# Fitting a nanobody to the strands and loop of SoxZ

A phenylalanine sits beside a methionine in a loop of SoxZ, a sulfur oxidation protein from Campylobacterota. The strands on either side mix greasy side chains with charged ones. This protein was the target for a nanobody (VHH) whose sequence was edited step by step. Every structure and outcome here was predicted by a model, and none was checked in the lab.

Target sequence: MAKMKIKAKEKGGVVKVKAMFTSLMADKEESIKKGIKPEYIKYIVAKVNDAVVFEVSTSGFMSENPLVKFKFNGKSGDEITFTTIDNNEKTETGSEKIK

Starting nanobody: DVQLVESGGGLVQAGGSLRLSCAASGFTVRSSQMYWGRQAPGKGREWVSGISRNNIGEAYASSVKGRFTISRDNAKNTLYLQMNNLKPEDTALYYCAKFVLDGGSPYDYWGQGTQVTVSS

Predicted starting complex, target first:
Amino acid sequence: MAKMKIKAKEKGGVVKVKAMFTSLMADKEESIKKGIKPEYIKYIVAKVNDAVVFEVSTSGFMSENPLVKFKFNGKSGDEITFTTIDNNEKTETGSEKIK
Amino acid sequence: DVQLVESGGGLVQAGGSLRLSCAASGFTVRSSQMYWGRQAPGKGREWVSGISRNNIGEAYASSVKGRFTISRDNAKNTLYLQMNNLKPEDTALYYCAKFVLDGGSPYDYWGQGTQVTVSS
């Protein structure tokens, strides 16, 4: 399962977000040698109050544990929810309160 | 029609810096998800960095975290990649790409690339 480390902090009406996503596959080189398709995240979306505040695709490339940084106009106390889709179409979600 | 033209590559010594540019036409950079990828000799393509619509945020591969910064200038319809503290392993053909979401199966447009060579 992919792990998400989410930090979101508001100051003066602006929320700064950092999130790190860890792939479940440990070694791309070992996977290739064994003929196993490496797992990677291909799409990341973040929502607050059901509105998309950030999205990015890594489709078409191999991606190594992306670090996501962004800011948006928001308030502490709201919840930010991340959804990732990997190359096997598996989804993961994670949430954090904006501090 | 969508066209992406990269520039700014070159030969640089390790520890140095370069800024890559991607001039876009046929679409508005401001309202698009875009990213930089690279391909080193004898290796597969590698995603480097992405930027969301309207300059809301950016994402980076762990191998370039803290060294590279993606940005855009909406007035010039141009995407940038600032590359600092360059290492020989950063040597690659760098290309920019446009993300297009289509029914849950995203695909991209990309340019022909600009070569970055980092000498030790």
């Amino acid at each position: 399962m992919a792990k998400m480390k989410i930090k979101a902090k508001e100051k003066g009406g602006v929320v700064k977000v950092k999130a790190m996503f860890t792939s479940l596959m440990a070694d791309k080189e070992e996977s290739i040698k064994k003929g196993i398709k490496p797992e990677y995240i291909k799409y990341i979306v973040a929502k607050v109050n059901d509105a998309v505040v950030f999205e990015v695709s890594t489709s078409g490339f191999m991606s190594e544990n992306p670090l996501v940084k962004f800011k948006f106009n928001g308030k502490s106390g709201d919840e930010i929810t991340f959804t990732t889709i990997d190359n096997n179409e598996k989804t993961e979600t994670g949430s954090e309160k904006i501090k | 029609d969508v066209q992406l033209v990269e520039s700014g590559g070159g030969l640089v010594q390790a520890g140095g810096s370069l800024r890559l540019s991607c001039a876009a036409s046929g679409f508005t950079v401001r309202s698009s998800q875009m990213y930089w990828g690279r391909q080193a000799p004898g290796k597969g393509r590698e995603w480097v960095s992405g930027i969301s619509r309207n300059n809301i945020g950016e994402a980076y591969a762990s191998s370039v975290k803290g060294r590279f910064t993606i940005s855009r200038d909406n007035a010039k319809n141009t995407l940038y990649l600032q590359m600092n503290n360059l290492k020989p392993e950063d040597t690659a053909l760098y290309y920019c790409a446009k993300f297009v979401l289509d029914g849950g199966s995203p695909y991209d447009y990309w340019g022909q690339g600009t070569q970055v060579t980092v000498s030790s």

Residues are numbered sequentially along each chain, not by an antibody scheme. Each variant was built on, and compared with, the best design so far, called the working design. All edits were to the nanobody.

## CDR2 and its neighbouring loops

The first variant, with phenylalanine in place of Ser52 and isoleucine in place of Glu58, was predicted to bind worse than the start. Both edits made CDR2 greasier. Neither design could be placed reliably on SoxZ, so contacts offered no explanation.

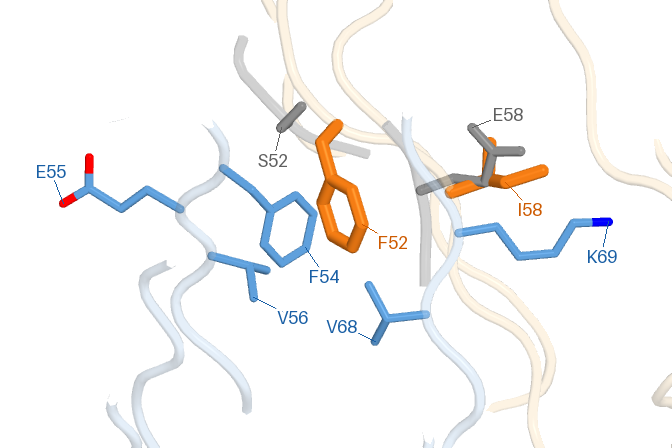
Phenylalanine and isoleucine in place of Ser52 and Glu58, with old side chains gray, new ones orange, and target residues including Phe54, Glu55 and Lys69 blue. In every panel, a dashed line is a polar contact in that particular model; a bond that most other predictions lack is treated as absent in the text.

Phenylalanine in place of Ile56, with leucine in place of Gly57, was predicted to be damaging. The added hydrophobic bulk in CDR2 left the binding position unresolved.

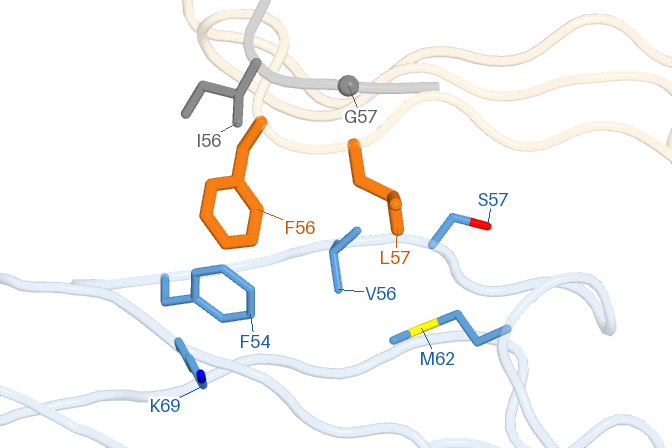
Phenylalanine and leucine in place of Ile56 and Gly57, near target Phe54, Val56 and Met62, with the old binder overlaid on the new pose.

With glutamine in place of Glu58 and leucine in place of Asp108, the nanobody was less likely to bind, by the model. CDR2 and CDR3 each lost a negative charge, and no dependable interface emerged.

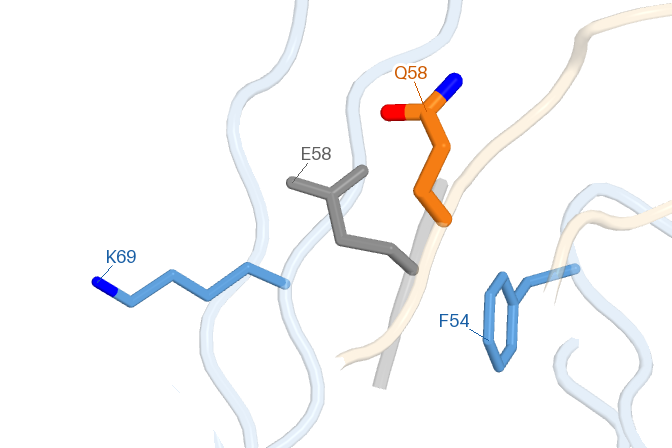
Glutamine in place of Glu58, with target Phe54 and Lys69.

Tryptophan in place of Tyr35 and leucine in place of Gly57 made predicted binding worse. They enlarged a CDR1 ring and removed a flexible CDR2 glycine, but the docking stayed uncertain.

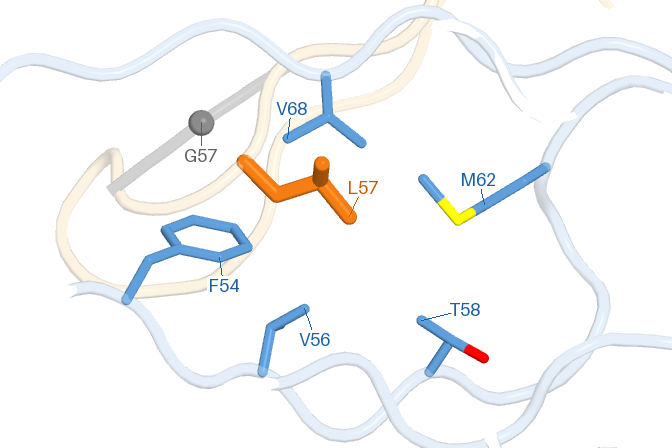
Leucine in place of Gly57, near target Phe54, Val56 and Val68, with the old binder overlaid on the new pose.

Next came tyrosine in place of Ser52 and arginine in place of Asp108, a pair predicted to be damaging. A new ring in CDR2 and a reversed charge in CDR3 yielded no trustworthy contacts.

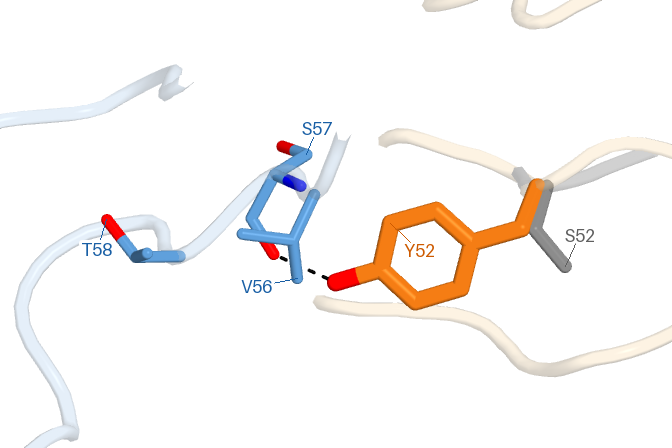
Tyrosine in place of Ser52, near target Val56, Ser57 and Thr58, with the old binder superimposed.

Glutamate in place of Gln33, alongside tyrosine in place of Gly57, lowered the modelled likelihood of binding. CDR1 gained an acid and CDR2 an aromatic ring, without settling the nanobody's orientation.

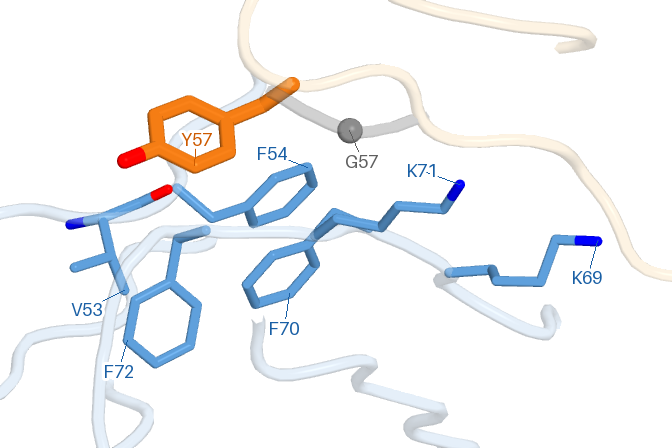
Tyrosine in place of Gly57, with target Phe54, Lys69 and Phe70.

A variant carrying arginine in place of Gly57 and leucine in place of Pro106 was predicted to bind worse. Losing glycine tends to restrict a backbone and losing proline to free it, but the complex was too uncertain to show how CDR2 or CDR3 responded.

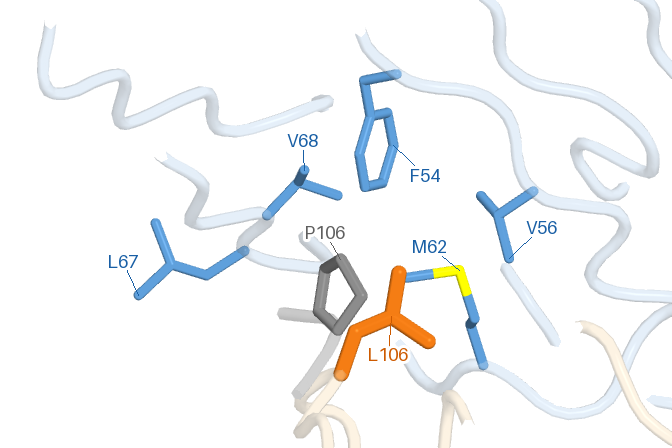
Leucine in place of Pro106, near target Met62, Leu67 and Val68, with the old binder superimposed.

Methionine in place of Gly57 and histidine in place of Phe99 were together predicted to be damaging. CDR2 gained a flexible hydrophobic chain and CDR3 a smaller, more polar ring, again without a clear placement.

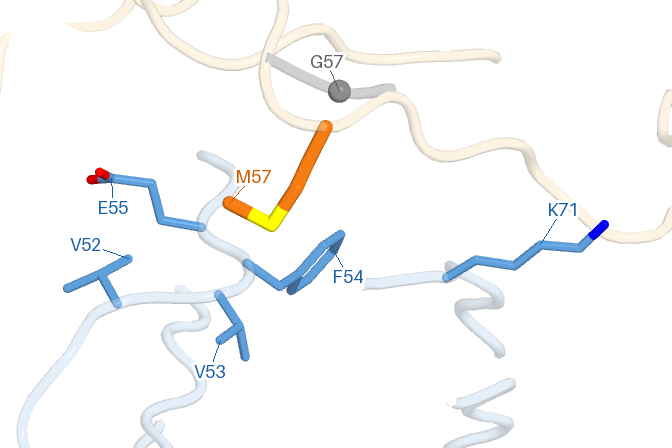
Methionine in place of Gly57, near target Val53, Phe54 and Lys71, with the old binder superimposed.

Aspartate in place of Ile56, with isoleucine in place of Gly57, made binding less likely, by the model. This shifted CDR2's branched side chain along and put an acid beside it, with no reliable contacts to interpret. The starting nanobody remained the working design.

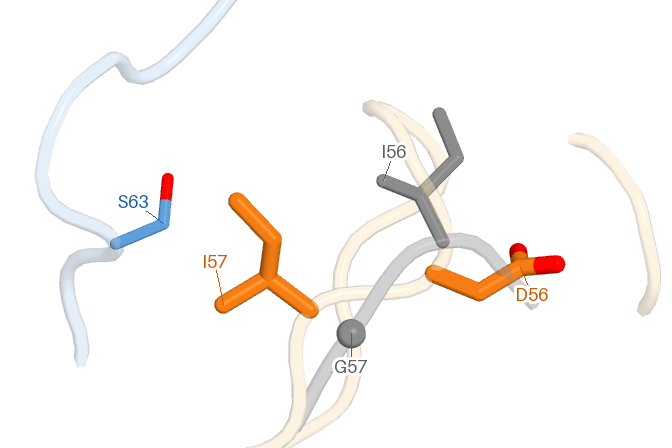
Aspartate and isoleucine in place of Ile56 and Gly57, near target Ser63, with the old binder superimposed.

## The target strand around Glu55

Isoleucine in place of Gln33 and arginine in place of Ile56 were predicted to be advantageous. The nanobody now took up a well-defined position. Ile33 in CDR1 lay against target Glu55, Val56 and Ser57, while Arg56 in CDR2 hydrogen-bonded to the backbone of target Val52.

Isoleucine plausibly offered a compact surface to cover the strand, and arginine has the reach and hydrogen-bond donors to meet an exposed backbone carbonyl. Neither edit was tried alone, so the credit belonged to the pair. Both entered the working design.

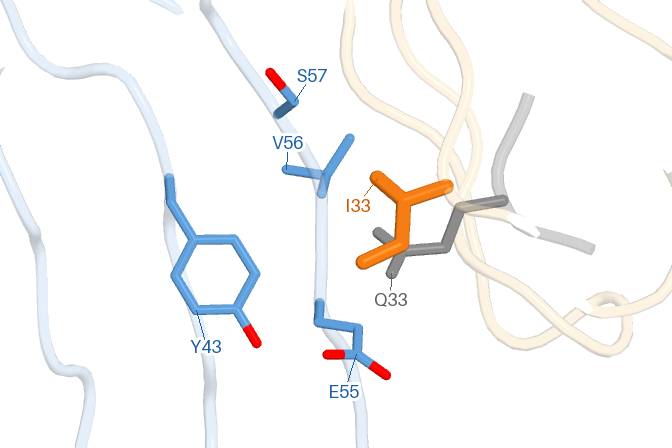
Isoleucine in place of Gln33, with target Tyr43, Glu55, Val56 and Ser57.

Asparagine in place of Ile51, with methionine in place of Arg53, was predicted to be tolerated, leaving binding about the same. In CDR2, Ile51 had only grazed target Glu55 and Val56, and asparagine grazed just Val56. Met53 still rested against Glu55 but could not form arginine's salt bridge.

Elsewhere, binder Trp47 gained a backbone hydrogen bond with target Met62 and contact with Ser63, and binder Arg56 traded its Val52 bond for packing against target Phe54. Binder Tyr35 and Pro106 let go of target Ser57 and Glu89, respectively. Gains and losses may have cancelled, and the edits were not kept.

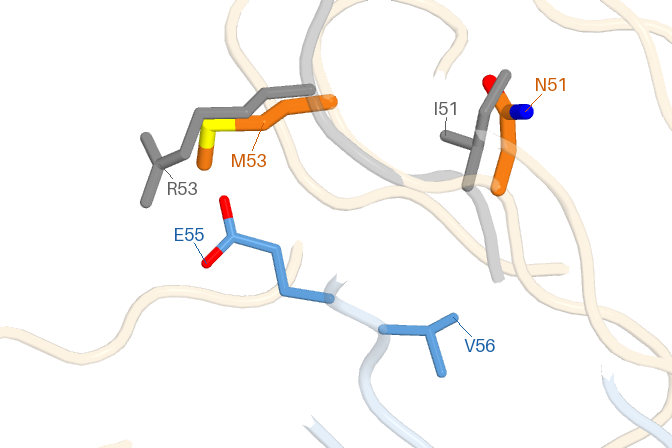
Asparagine and methionine in place of Ile51 and Arg53, with target Glu55 and Val56.

With phenylalanine in place of Gly50 and leucine in place of Glu58, predicted binding was far worse. In CDR2, Gly50 had brushed target Val56 and Ser57, and Glu58 had paired its backbone with that of target Lys69. The variant lost its defined position altogether. Leucine can make the same backbone bond, so crowding by the new ring seemed plausible, although losing the acid may also have mattered.

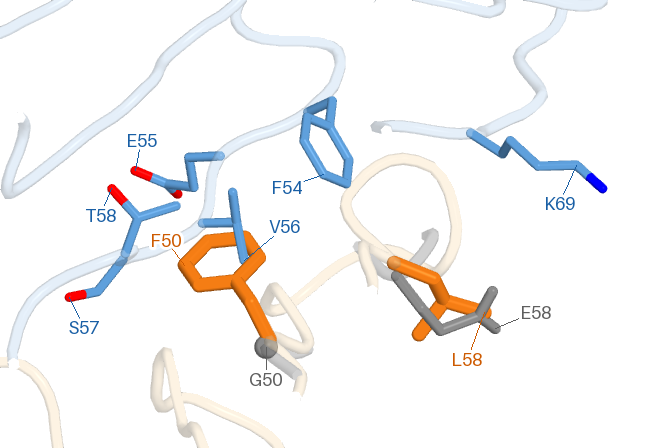
Phenylalanine and leucine in place of Gly50 and Glu58, overlaid on the earlier pose beside target Val56, Ser57 and Lys69.

Methionine in place of Ala59 and histidine in place of Phe99 were predicted to be damaging. Ala59 in CDR2 had nestled against target Val56 and Val68, and Phe99 in CDR3 against target Lys42, Tyr43 and Ser57. Afterwards the docking became uncertain. Methionine may have been too long for its space, or histidine too polar for its patch. The working design stayed as it was.

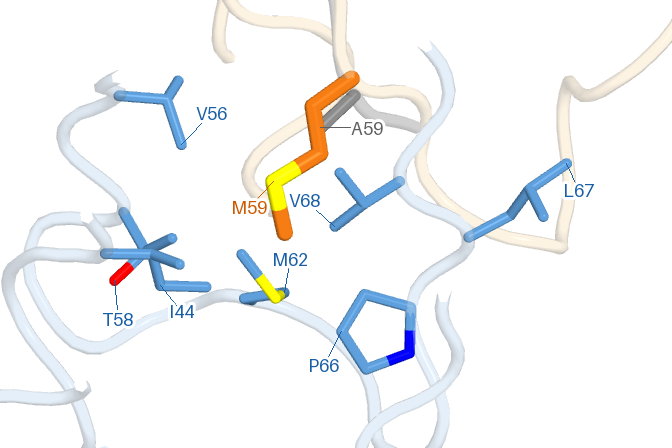
Methionine in place of Ala59, with target Val56, Met62 and Val68.

## CDR3 and the patch around target Lys42

Serine in place of Val29, with tyrosine in place of Pro106, made the nanobody far more likely to bind, by the model. Position 29 in CDR1 had no consistent contact with SoxZ before or after. In CDR3, Pro106 had touched target Lys42 and Glu89, whereas Tyr106 lay against Lys42 and Ile85. Framework Trp47 also gained packing with target Ser59 and Ser63 and a backbone hydrogen bond with Met62.

A broad ring could cover both the hydrocarbon stem of the lysine and the nearby isoleucine, which made tyrosine an appealing explanation. An indirect effect of Ser29 on loop shape could not be excluded. Both edits were carried forward.

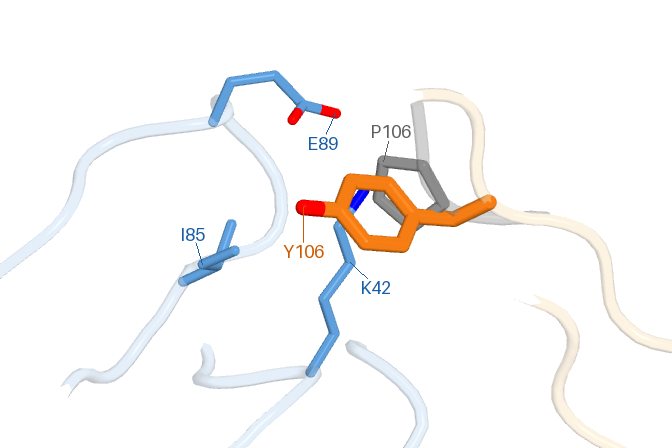
Tyrosine in place of Pro106, with target Lys42, Ile85 and Glu89.

Valine in place of Arg56 and proline in place of Tyr106 were predicted to be severely damaging. Valine's side chain could not hydrogen-bond to target Val52 and only skimmed Val53, Phe54, Phe70 and Lys71. Proline made no lasting contact where tyrosine had covered target Lys42 and Ile85. A new hydrogen bond from binder Tyr35 to target Ser59 apparently did not compensate, nor did keeping Ser29.

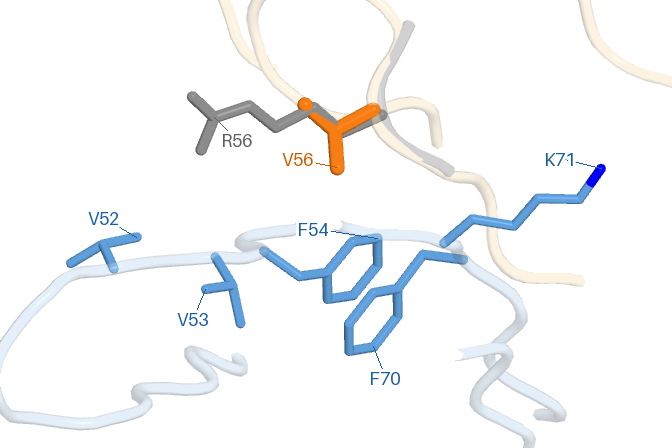
Valine in place of Arg56, with target Val52, Val53, Phe54, Phe70 and Lys71.

A variant with valine in place of Ala59 and tryptophan in place of Tyr106 was predicted to bind far worse. Alanine's fit against target Val56 and Val68, and tyrosine's against Lys42 and Ile85, gave way to an unresolved complex. Both replacements were larger, so either might have overfilled its site.

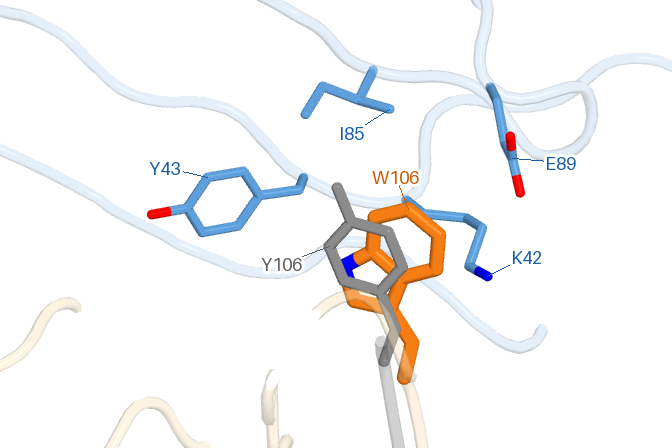
Tryptophan in place of Tyr106, with target Lys42, Tyr43, Ile85 and Glu89.

Tyrosine in place of Phe99 and arginine in place of Tyr106 made binding much less likely, by the model. Tyr99 kept phenylalanine's contacts with target Tyr43 and Ser57. Arg106 formed a salt bridge with target Glu89 but gave up the packing against Lys42 and Ile85. Binder Trp47 also lost touch with target Ser59, and binder Leu101 with target Tyr43. The salt bridge may have been a poor trade for that packing, though the added hydroxyl at 99 could have contributed.

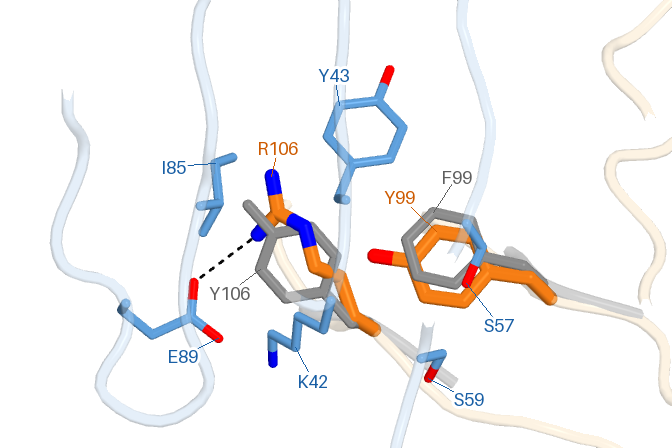
Tyrosine and arginine in place of Phe99 and Tyr106, with target Lys42, Tyr43, Ser57 and Glu89.

## The whole interface

The best design overall carried serine in place of Val29, isoleucine in place of Gln33, arginine in place of Ile56 and tyrosine in place of Pro106. It was predicted to bind far better than the start, with a confidently modelled interface.

Final nanobody: DVQLVESGGGLVQAGGSLRLSCAASGFTSRSSIMYWGRQAPGKGREWVSGISRNNRGEAYASSVKGRFTISRDNAKNTLYLQMNNLKPEDTALYYCAKFVLDGGSYYDYWGQGTQVTVSS

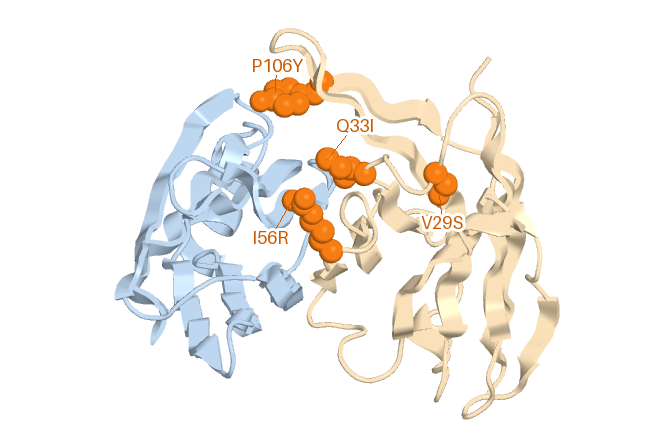
The final complex, with SoxZ pale blue, the nanobody pale orange and the changed side chains as orange spheres.

Much of that interface came from unedited residues. Binder Glu58, Tyr60 and Ser62 paired their backbones with target Lys69, Leu67 and Glu64. Framework Arg45 and Trp110 met the target's loop phenylalanine, Phe61, while Trp47 lay along the same loop. Binder Ser52 and Arg53 held target Glu55 by its backbone and its charge, respectively.

Around this base, the predictions favored a branched hydrophobic residue at binder position 33 together with a long hydrogen-bond donor at 56. In CDR3 they favored phenylalanine at 99 against target Tyr43, and tyrosine at 106, introduced alongside Ser29, across target Lys42 and Ile85. Positions 50 and 59 fared best as glycine and alanine, while the salt bridge at 53 appeared replaceable.

Because edits came in pairs, the warnings for single positions were tentative. The predictions went against added bulk at 50 or 59, more polar rings at 99, and proline, tryptophan or arginine at 106. They also went against every replacement of Gly57, although those were tried only before the nanobody had a defined position.